The target is a bacterial 3-alpha-hydroxysteroid dehydrogenase.

Target sequence: MGLAQVRRFTSEGARVLIANRSGVQGATLVKEIGDAAAFVELDVRCEEGWANVVSQAERHFDGPIHALVNNAGILVEEGIEQTSLETYRFLVDVMQVGAFLGMKAVIPSMKSAGGGSIITVSSTAGIVGYPGFFAYTATKWAVRGMTKAAALDLAPSNIRVNSIHPGDTETPMIEGRGYNADHVPLKRFARPEEIASLALFLVSDESAYITGAEHVIDGGFTAQ

Starting minibinder: GSSTLTYEDKDGNEVTIKANPIFSFVDSDGGDGDDSAENAWAIQAIVMLLARFVSKEAAKKVAKLFYPKLSDEEVEEYVERALS

Co-folded model of the target and the binder:
């Protein structure tokens, strides 16, 4: 049966807002990049910054926010003995407080939309431990707990909250180059589009029954 | 603008996908567009959304913003991967 062949798309175009900390000029940071994308400078630790991101997003979308991909991660390779209190607090502020502030900031807009989807970005370091990644591991585990608590609190509002846990992932600068993936059962790093596809699925209504769960995508690494 | 994307499933029912996302991430430091595995897939998700539901040209503009060192041919390949 060719029912998939009769699909039609009625769309005014998807729009995205990109929020990150950057060294680019402020006018460039707010200026829309093409018709469908806008860029807003954000320090994720700043609550007023998140309020500005929400305001700019609602203006850019000409409507409510439907999804947040909350990817506030900084990789720091330090074992427990080398981790200063300053570094530990900094990672907590960026990765835990920043994730919290982002989730909280979008809730009123998602409620006005009749629901939404929040994706919190963890890691395989949020599932297992790694020597030499003490503060990073602590924050990635905390994001799991926050995801579950937020999902339960927000389910009555039809706002879903899920974490994703990527394993080692290629970047465009290293794709196709030699690297050691002996630790991965599938014997390669993930391609970024493979992680991205999971994230977009979790954004969409196709995942409407999925909330409060860890979504591990790691080539089998943590299944061992 | 509405972000609602609509298609029919196998039974003729209308299925709606909502896609007005915020992508939030933190640059590692350095500021020269170096690889960050923590950001690479998020950038790819933005590119995939734009390429699939807006235009390939919008996706290329965003890809060039995040990876200014890629040649035009490398950007084209990057975006084509998002469509496959």

All structures and binding outcomes here come from computation, and none has been measured.

## Step 1: Position 65

Does Leu65Phe push affinity up or down from the starting design, our first incumbent?

Prediction: Neither direction, it seems. On the binder's second helix, leucine touches target Ile33 and Phe39. The larger ring keeps Phe39 but trades Ile33 for Gln25, Gly26 and Leu29, apparently an even exchange. The incumbent stays.

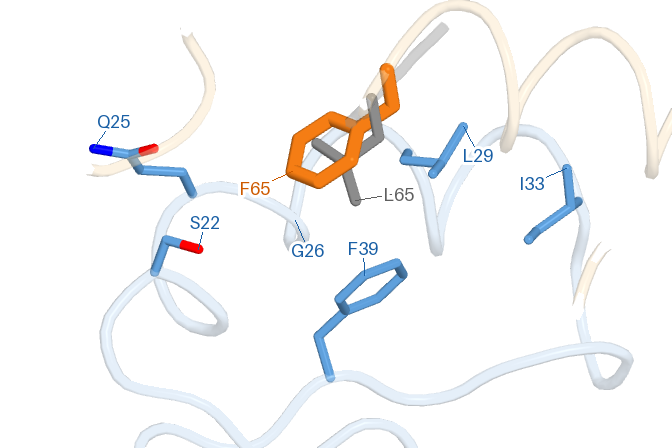
Leu65Phe near target Leu29, Ile33 and Phe39, with the old side chain gray, the new one orange and target residues blue. Only one of the repeated predictions is pictured each time, with dashes for its possible hydrogen bonds; the discussion ignores those that don't recur across predictions.

## Step 2: Positions 1 and 20

Is Gly1Tyr/Asn20Asp likely to make the binder stickier?

Prediction: No, likely less sticky. The binder's loop residue Asn20 rests against target Phe61 and His66, with a backbone hydrogen bond to His66. Aspartate loses that bond and only grazes the target, while Tyr1 finds no lasting contact. Either change could be responsible, and both are dropped.

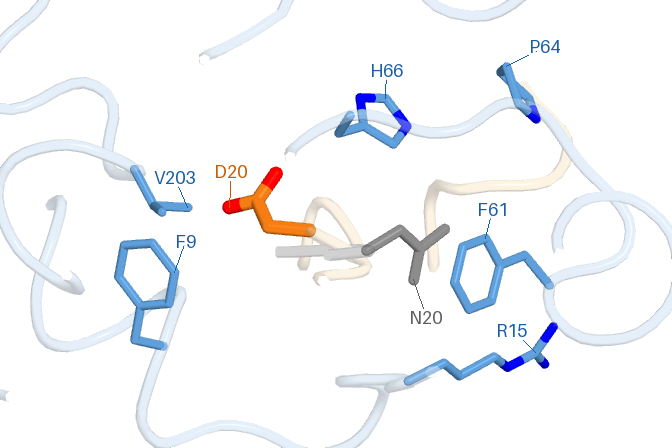
Asn20Asp near target Arg15, Phe61 and His66.

## Step 3: Position 22

Is Ile22Tyr likely to strengthen binding?

Prediction: No, it probably weakens it. Ile22, on the binder's third strand, nestles among target Leu17, Val53, Ala57, Ile65 and Leu68, and its backbone pairs with Ala67 and Val69. Tyrosine loses all of this as the binder shifts, suggesting that this hydrophobic pocket is shaped for isoleucine. Ile22 stays.

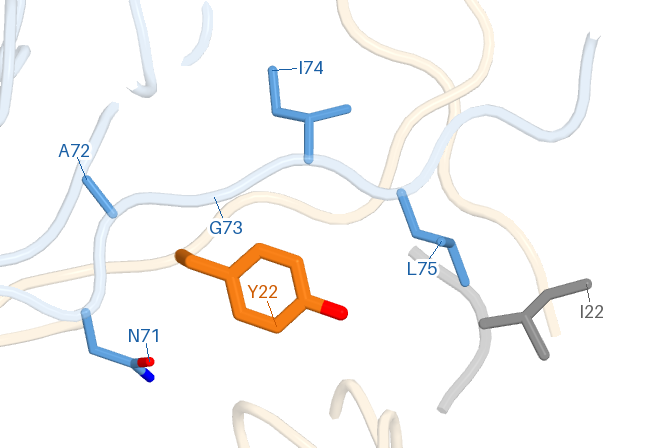
Ile22Tyr near target Asn71, Ala72 and Ile74, with the old binder overlaid on the new pose.

## Step 4: Positions 22 and 36

Is Ile22Ala/Ser36Glu worth pursuing for binding?

Prediction: No, it binds worse. Alanine gives up isoleucine's pocket contacts and backbone bonds, and the binder moves. Loop position 36 only brushes target Thr171 before and after, so the emptied pocket is the likelier cause, though it is not isolated. Neither change is kept.

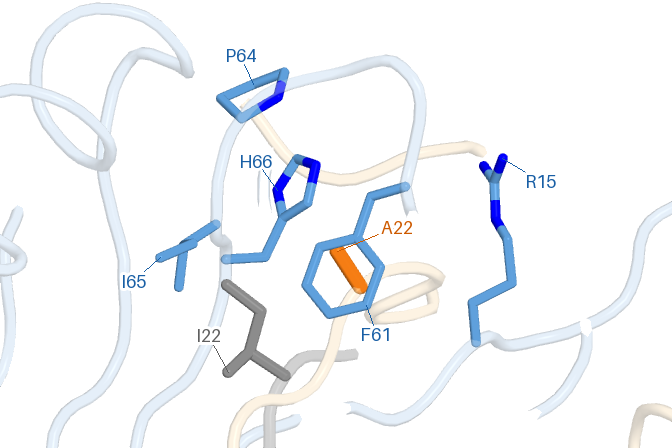
Ile22Ala near target Arg15, Phe61 and Ile65, with the old binder overlaid on the new pose.

## Step 5: Positions 49 and 61

Does Leu49Val/Lys61Met bind better or worse than the incumbent?

Prediction: Neither, it's about the same. On the binder's first helix, Val49 keeps target Val16 and swaps Ala14 for Leu200. On the second, Met61 keeps target Ile33 and adds Glu32. Both still offer nonpolar surface to nonpolar partners, and the incumbent stands.

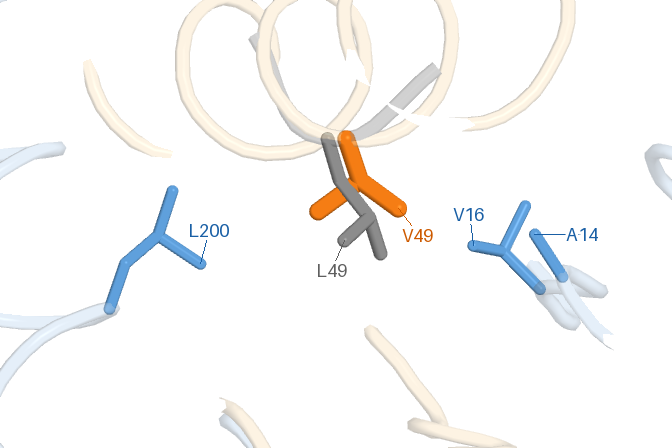
Leu49Val near target Ala14, Val16 and Leu200.

## Step 6: Position 44

Does Gln44Arg make this a weaker binder?

Prediction: No, binding is essentially unchanged. Gln44, on the binder's first helix, lies against target Pro192, Glu193 and Ala196. Arginine keeps these and adds salt bridges to Glu175 and Glu193. The cost of stripping water from the charges may cancel the benefit. It is not adopted.

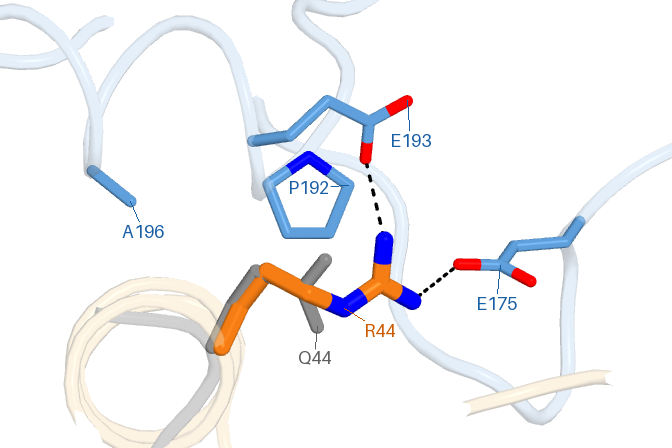
Gln44Arg near target Glu175, Pro192, Glu193 and Ala196.

## Step 7: Position 44 again

Does Gln44Met move affinity up or down?

Prediction: Up. Methionine meets the same target residues as glutamine: Pro192, Glu193 and Ala196. A nonpolar chain plausibly covers the proline and alanine at less cost than an amide or a charge. Binder Val15 and Leu70 also pick up target Glu206 and Pro172, respectively. This becomes the incumbent.

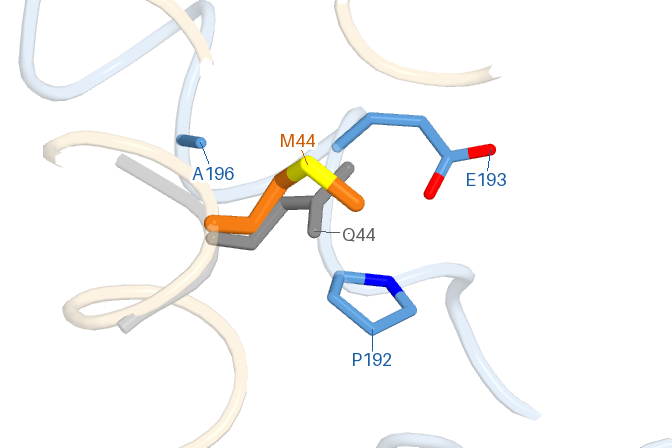
Gln44Met near target Pro192, Glu193 and Ala196.

## Step 8: Positions 21, 24 and 65

Is Pro21Met/Ser24Ala/Leu65Phe likely to make the binder stickier?

Prediction: Yes, likely stickier. Unlike proline, Met21 has a backbone NH to offer, and the binder's third strand gains a hydrogen bond to target Arg15. Its side chain trades target Val16 for Ala67 and Val203. Ala24 preserves serine's contact with target Trp50 and backbone bonds to Val69 and Asn71, while Phe65 again reaches Gln25, Gly26 and Leu29.

Leu65Phe alone looked neutral earlier, which hints at the strand changes without singling one out. All three carry forward.

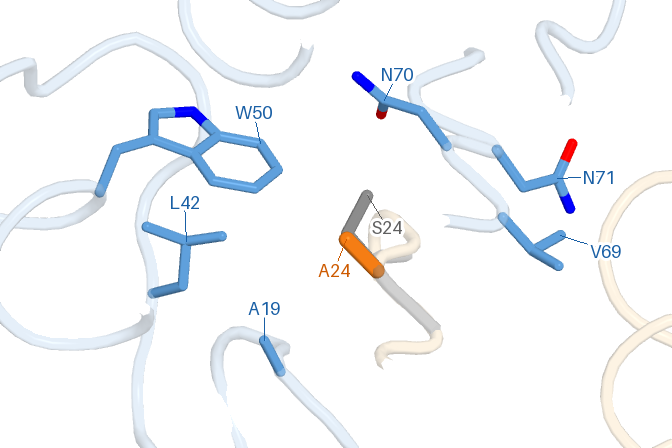
Ser24Ala near target Trp50, Val69 and Asn71.

## Step 9: Positions 39, 49 and 81

Is Asn39Asp/Leu49Gln/Arg81Tyr likely to strengthen binding?

Prediction: No, it probably weakens it greatly. On the binder's third helix, Tyr81 touches target Glu170 and Arg191 but forfeits arginine's salt bridges to Glu175 and Glu193. Polar Gln49 leaves target Leu200 for Ala196. Asp39 adds hydrogen bonds to target Ile74, Leu75 and Tyr136, yet may bury a charge. The blame cannot be divided, and all three are discarded.

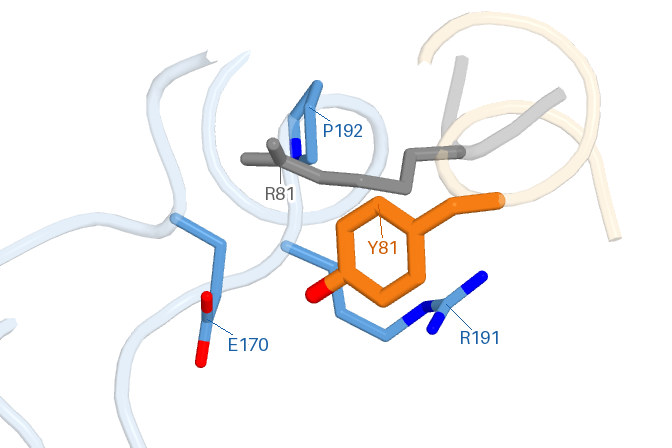
Arg81Tyr near target Glu170, Arg191 and Pro192, with the old binder overlaid on the new pose.

## Step 10: Position 36

Is Ser36Met worth pursuing for binding?

Prediction: Not for binding, which stays about level. Both side chains merely skim target Thr171, so this binder loop position seems too peripheral to matter. Serine remains.

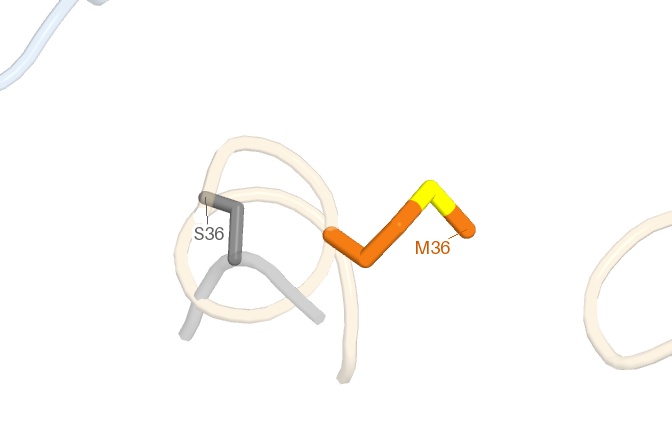
Ser36Met, with no target residue near enough to draw.

## Step 11: Positions 22, 40 and 61

Does Ile22Met/Ala40Tyr/Lys61Val bind better or worse than the incumbent?

Prediction: Worse; binding drops. Met22 keeps its backbone bonds and much of the pocket, but exchanges target Ala57 and Phe61 for Val54. On the first helix, Tyr40 spreads from target Thr171 onto Glu170, Pro172 and Pro192, while binder Arg81 loses target Glu175. Val61 cannot keep lysine's salt bridge to target Glu32. Any of these could contribute, and the incumbent holds.

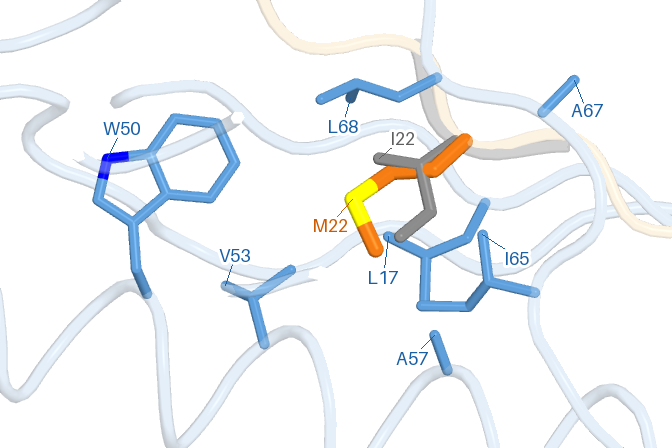
Ile22Met near target Leu17, Val53, Ile65 and Leu68.

## Step 12: Positions 27 and 54

Does Asp27Leu/Val54Asn make this a weaker binder?

Prediction: No, a stronger one. Leu27, on the third strand, replaces aspartate's hydrogen bonds to target Asn20, Arg21 and Ser22 with packing against Ile18 and Asn20 and a backbone bond to Ala19. Asn54, on the first helix, leaves target Ala36 to touch Glu12 and bond to Ala14's backbone.

The binder also slides, bringing its Ile22 to target Gly63 and Pro64. This new strand alignment may explain the gain, though neither change is tested alone. The pair joins the incumbent.

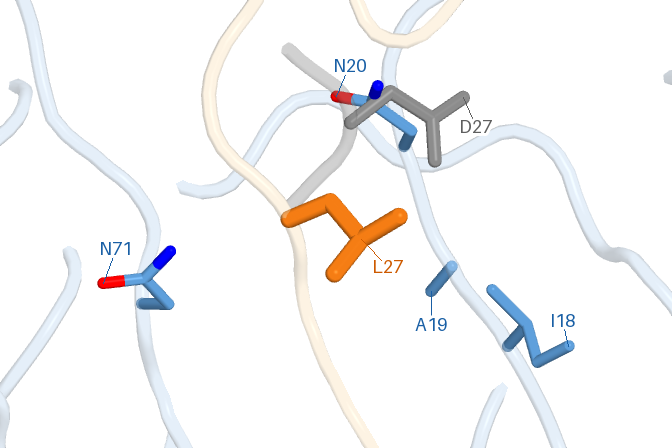
Asp27Leu near target Ile18, Ala19 and Asn20, with the old binder overlaid on the new pose.

## Step 13: Positions 24 and 61

Does Ala24Lys/Lys61Ile push affinity up or down?

Prediction: Down. Binder Ala24 now pairs with the backbone of target Ala67 and Val69. Lysine returns to the earlier partners, Val69 and Asn71, placing a long, charged chain by Val44 and Trp50. Ile61 makes firmer contact with target Ile33, but losing the newer alignment may outweigh that. Both are dropped.

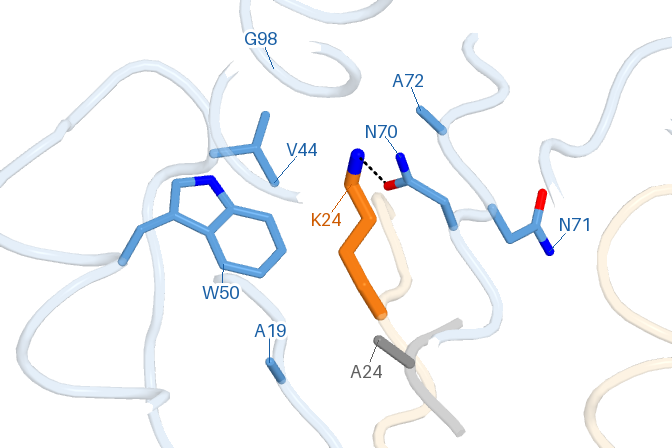
Ala24Lys near target Val44, Trp50 and Asn70, with the old binder overlaid on the new pose.

## Step 14: Positions 1, 53 and 67

Is Gly1Ala/Phe53Gln/Tyr67Arg likely to make the binder stickier?

Prediction: No, likely unchanged. Binder position 1 stays clear of the target, and loop residue Arg67 touches target Pro172 as tyrosine did. Gln53 loses phenylalanine's backbone bond to target Ala14, perhaps offset by added packing along the first helix. The incumbent stays.

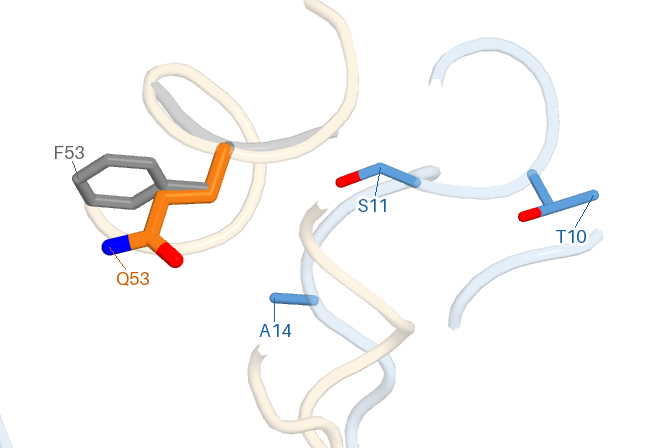
Phe53Gln near target Thr10, Ser11 and Ala14.

## Step 15: Positions 20, 46 and 50

Is Asn20Leu/Ile46Leu/Leu50Glu likely to strengthen binding?

Prediction: No, it probably weakens it. Leu20 gains contact with target Ala14, Arg15 and Phe61. However, as the binder shifts, Leu46 loses target Val16 and Ile18, and charged Glu50 also leaves Val16. Losing the first helix's hold on this hydrophobic patch is a plausible cause. None is kept.

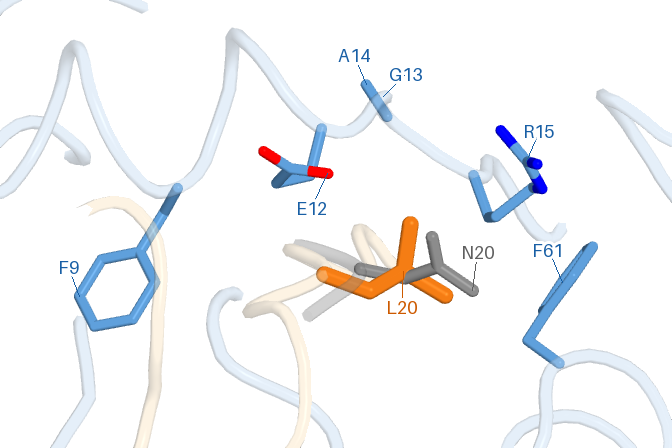
Asn20Leu near target Ala14, Arg15 and Phe61.

## Step 16: Position 25

Is Phe25Tyr worth pursuing for binding?

Prediction: No, it binds worse. Phe25, on the third strand, sits against target Val16 and Val69. Tyrosine ends up by Asn20 and Asn71, losing the backbone bond to Leu17 as the binder moves. Its hydroxyl probably suits the valines poorly. Phenylalanine stays.

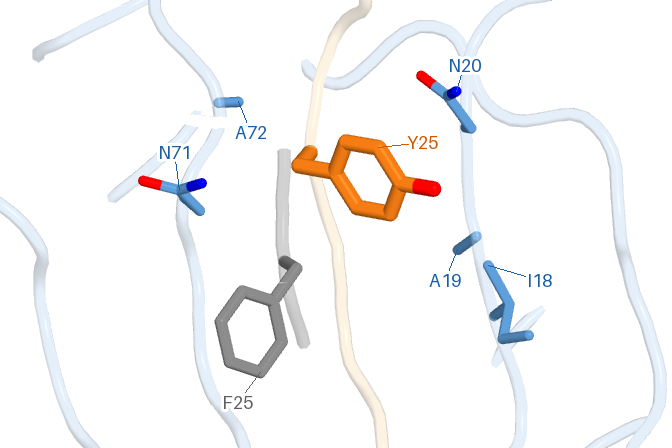
Phe25Tyr near target Ala19, Asn20 and Asn71, with the old binder overlaid on the new pose.

## Step 17: Positions 23 and 25

Does Phe23Tyr/Phe25Met bind better or worse than the incumbent?

Prediction: Neither, it's about the same. Met25 reproduces phenylalanine's contacts with target Val16 and Val69, suggesting that nonpolar character matters more here than a ring. Tyr23 keeps target Ala67 and Val203 and trades Ala14 for Val16. Both retain their backbone bonds, and the incumbent stands.

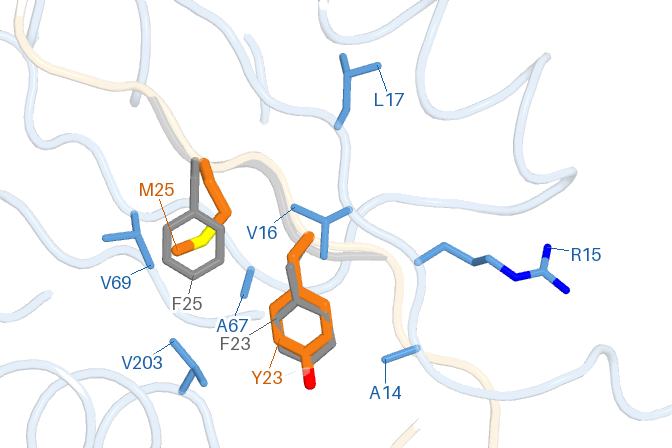
Phe23Tyr/Phe25Met near target Val16, Ala67, Val69 and Val203.

## Step 18: Positions 1 and 38

Does Gly1Phe/Glu38Ser make this a weaker binder?

Prediction: No, binding is much the same. Phe1 brings the binder's previously free end onto target Val203 and Ser204, to no evident benefit. On the first helix, position 38 bonds to target Asn71 through its backbone, which serine can do as well as glutamate. Neither is adopted.

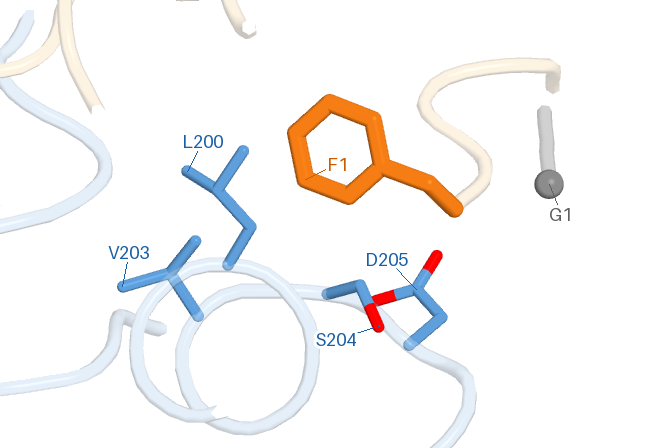
Gly1Phe near target Leu200, Val203 and Ser204, with the old binder overlaid on the new pose.

## What this target wants

The best design comes from step 12 and carries Pro21Met/Ser24Ala/Asp27Leu/Gln44Met/Val54Asn/Leu65Phe. It is predicted to bind far better than the start, with a confidently modelled interface.

Final sequence: GSSTLTYEDKDGNEVTIKANMIFAFVLSDGGDGDDSAENAWAIMAIVMLLARFNSKEAAKKVAKFFYPKLSDEEVEEYVERALS

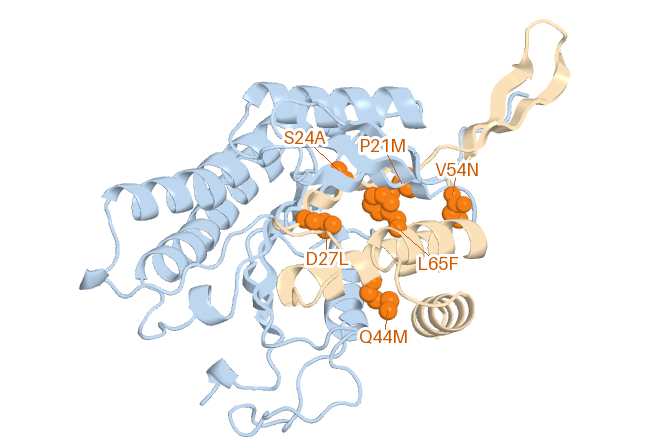
The final complex, with the target pale blue, the binder pale orange and changed side chains as orange spheres.

The predictions favor a binder strand, residues 21 to 27, whose backbone pairs with target Arg15 to Ala19 on one side and His66 to Ala72 on the other. Its side chains are best kept hydrophobic: isoleucine at 22, an aromatic at 23, and phenylalanine or methionine at 25. Met21, a small residue at 24 and Leu27 also look suitable, though each arrived alongside other changes.

On the binder's first helix, the predictions favor methionine at 44 over target Pro192 and Ala196, and nonpolar residues at 46, 49 and 50 against target Val16, Ile18 and Leu200. Binder Trp41, never varied, lies among target Val69, Val121, Ile164 and Ile195. Asn54's bond to target Ala14 and Arg81's salt bridges to target Glu175 and Glu193 seem worth preserving.

The clearest changes to avoid are tyrosine at binder position 22 or 25. Combined changes also caution against other replacements for Ile22, lysine at 24, and polar residues at 49 or 50. Extra contacts alone, whether a salt bridge from 44 or a ring at position 1, bring no predicted gain.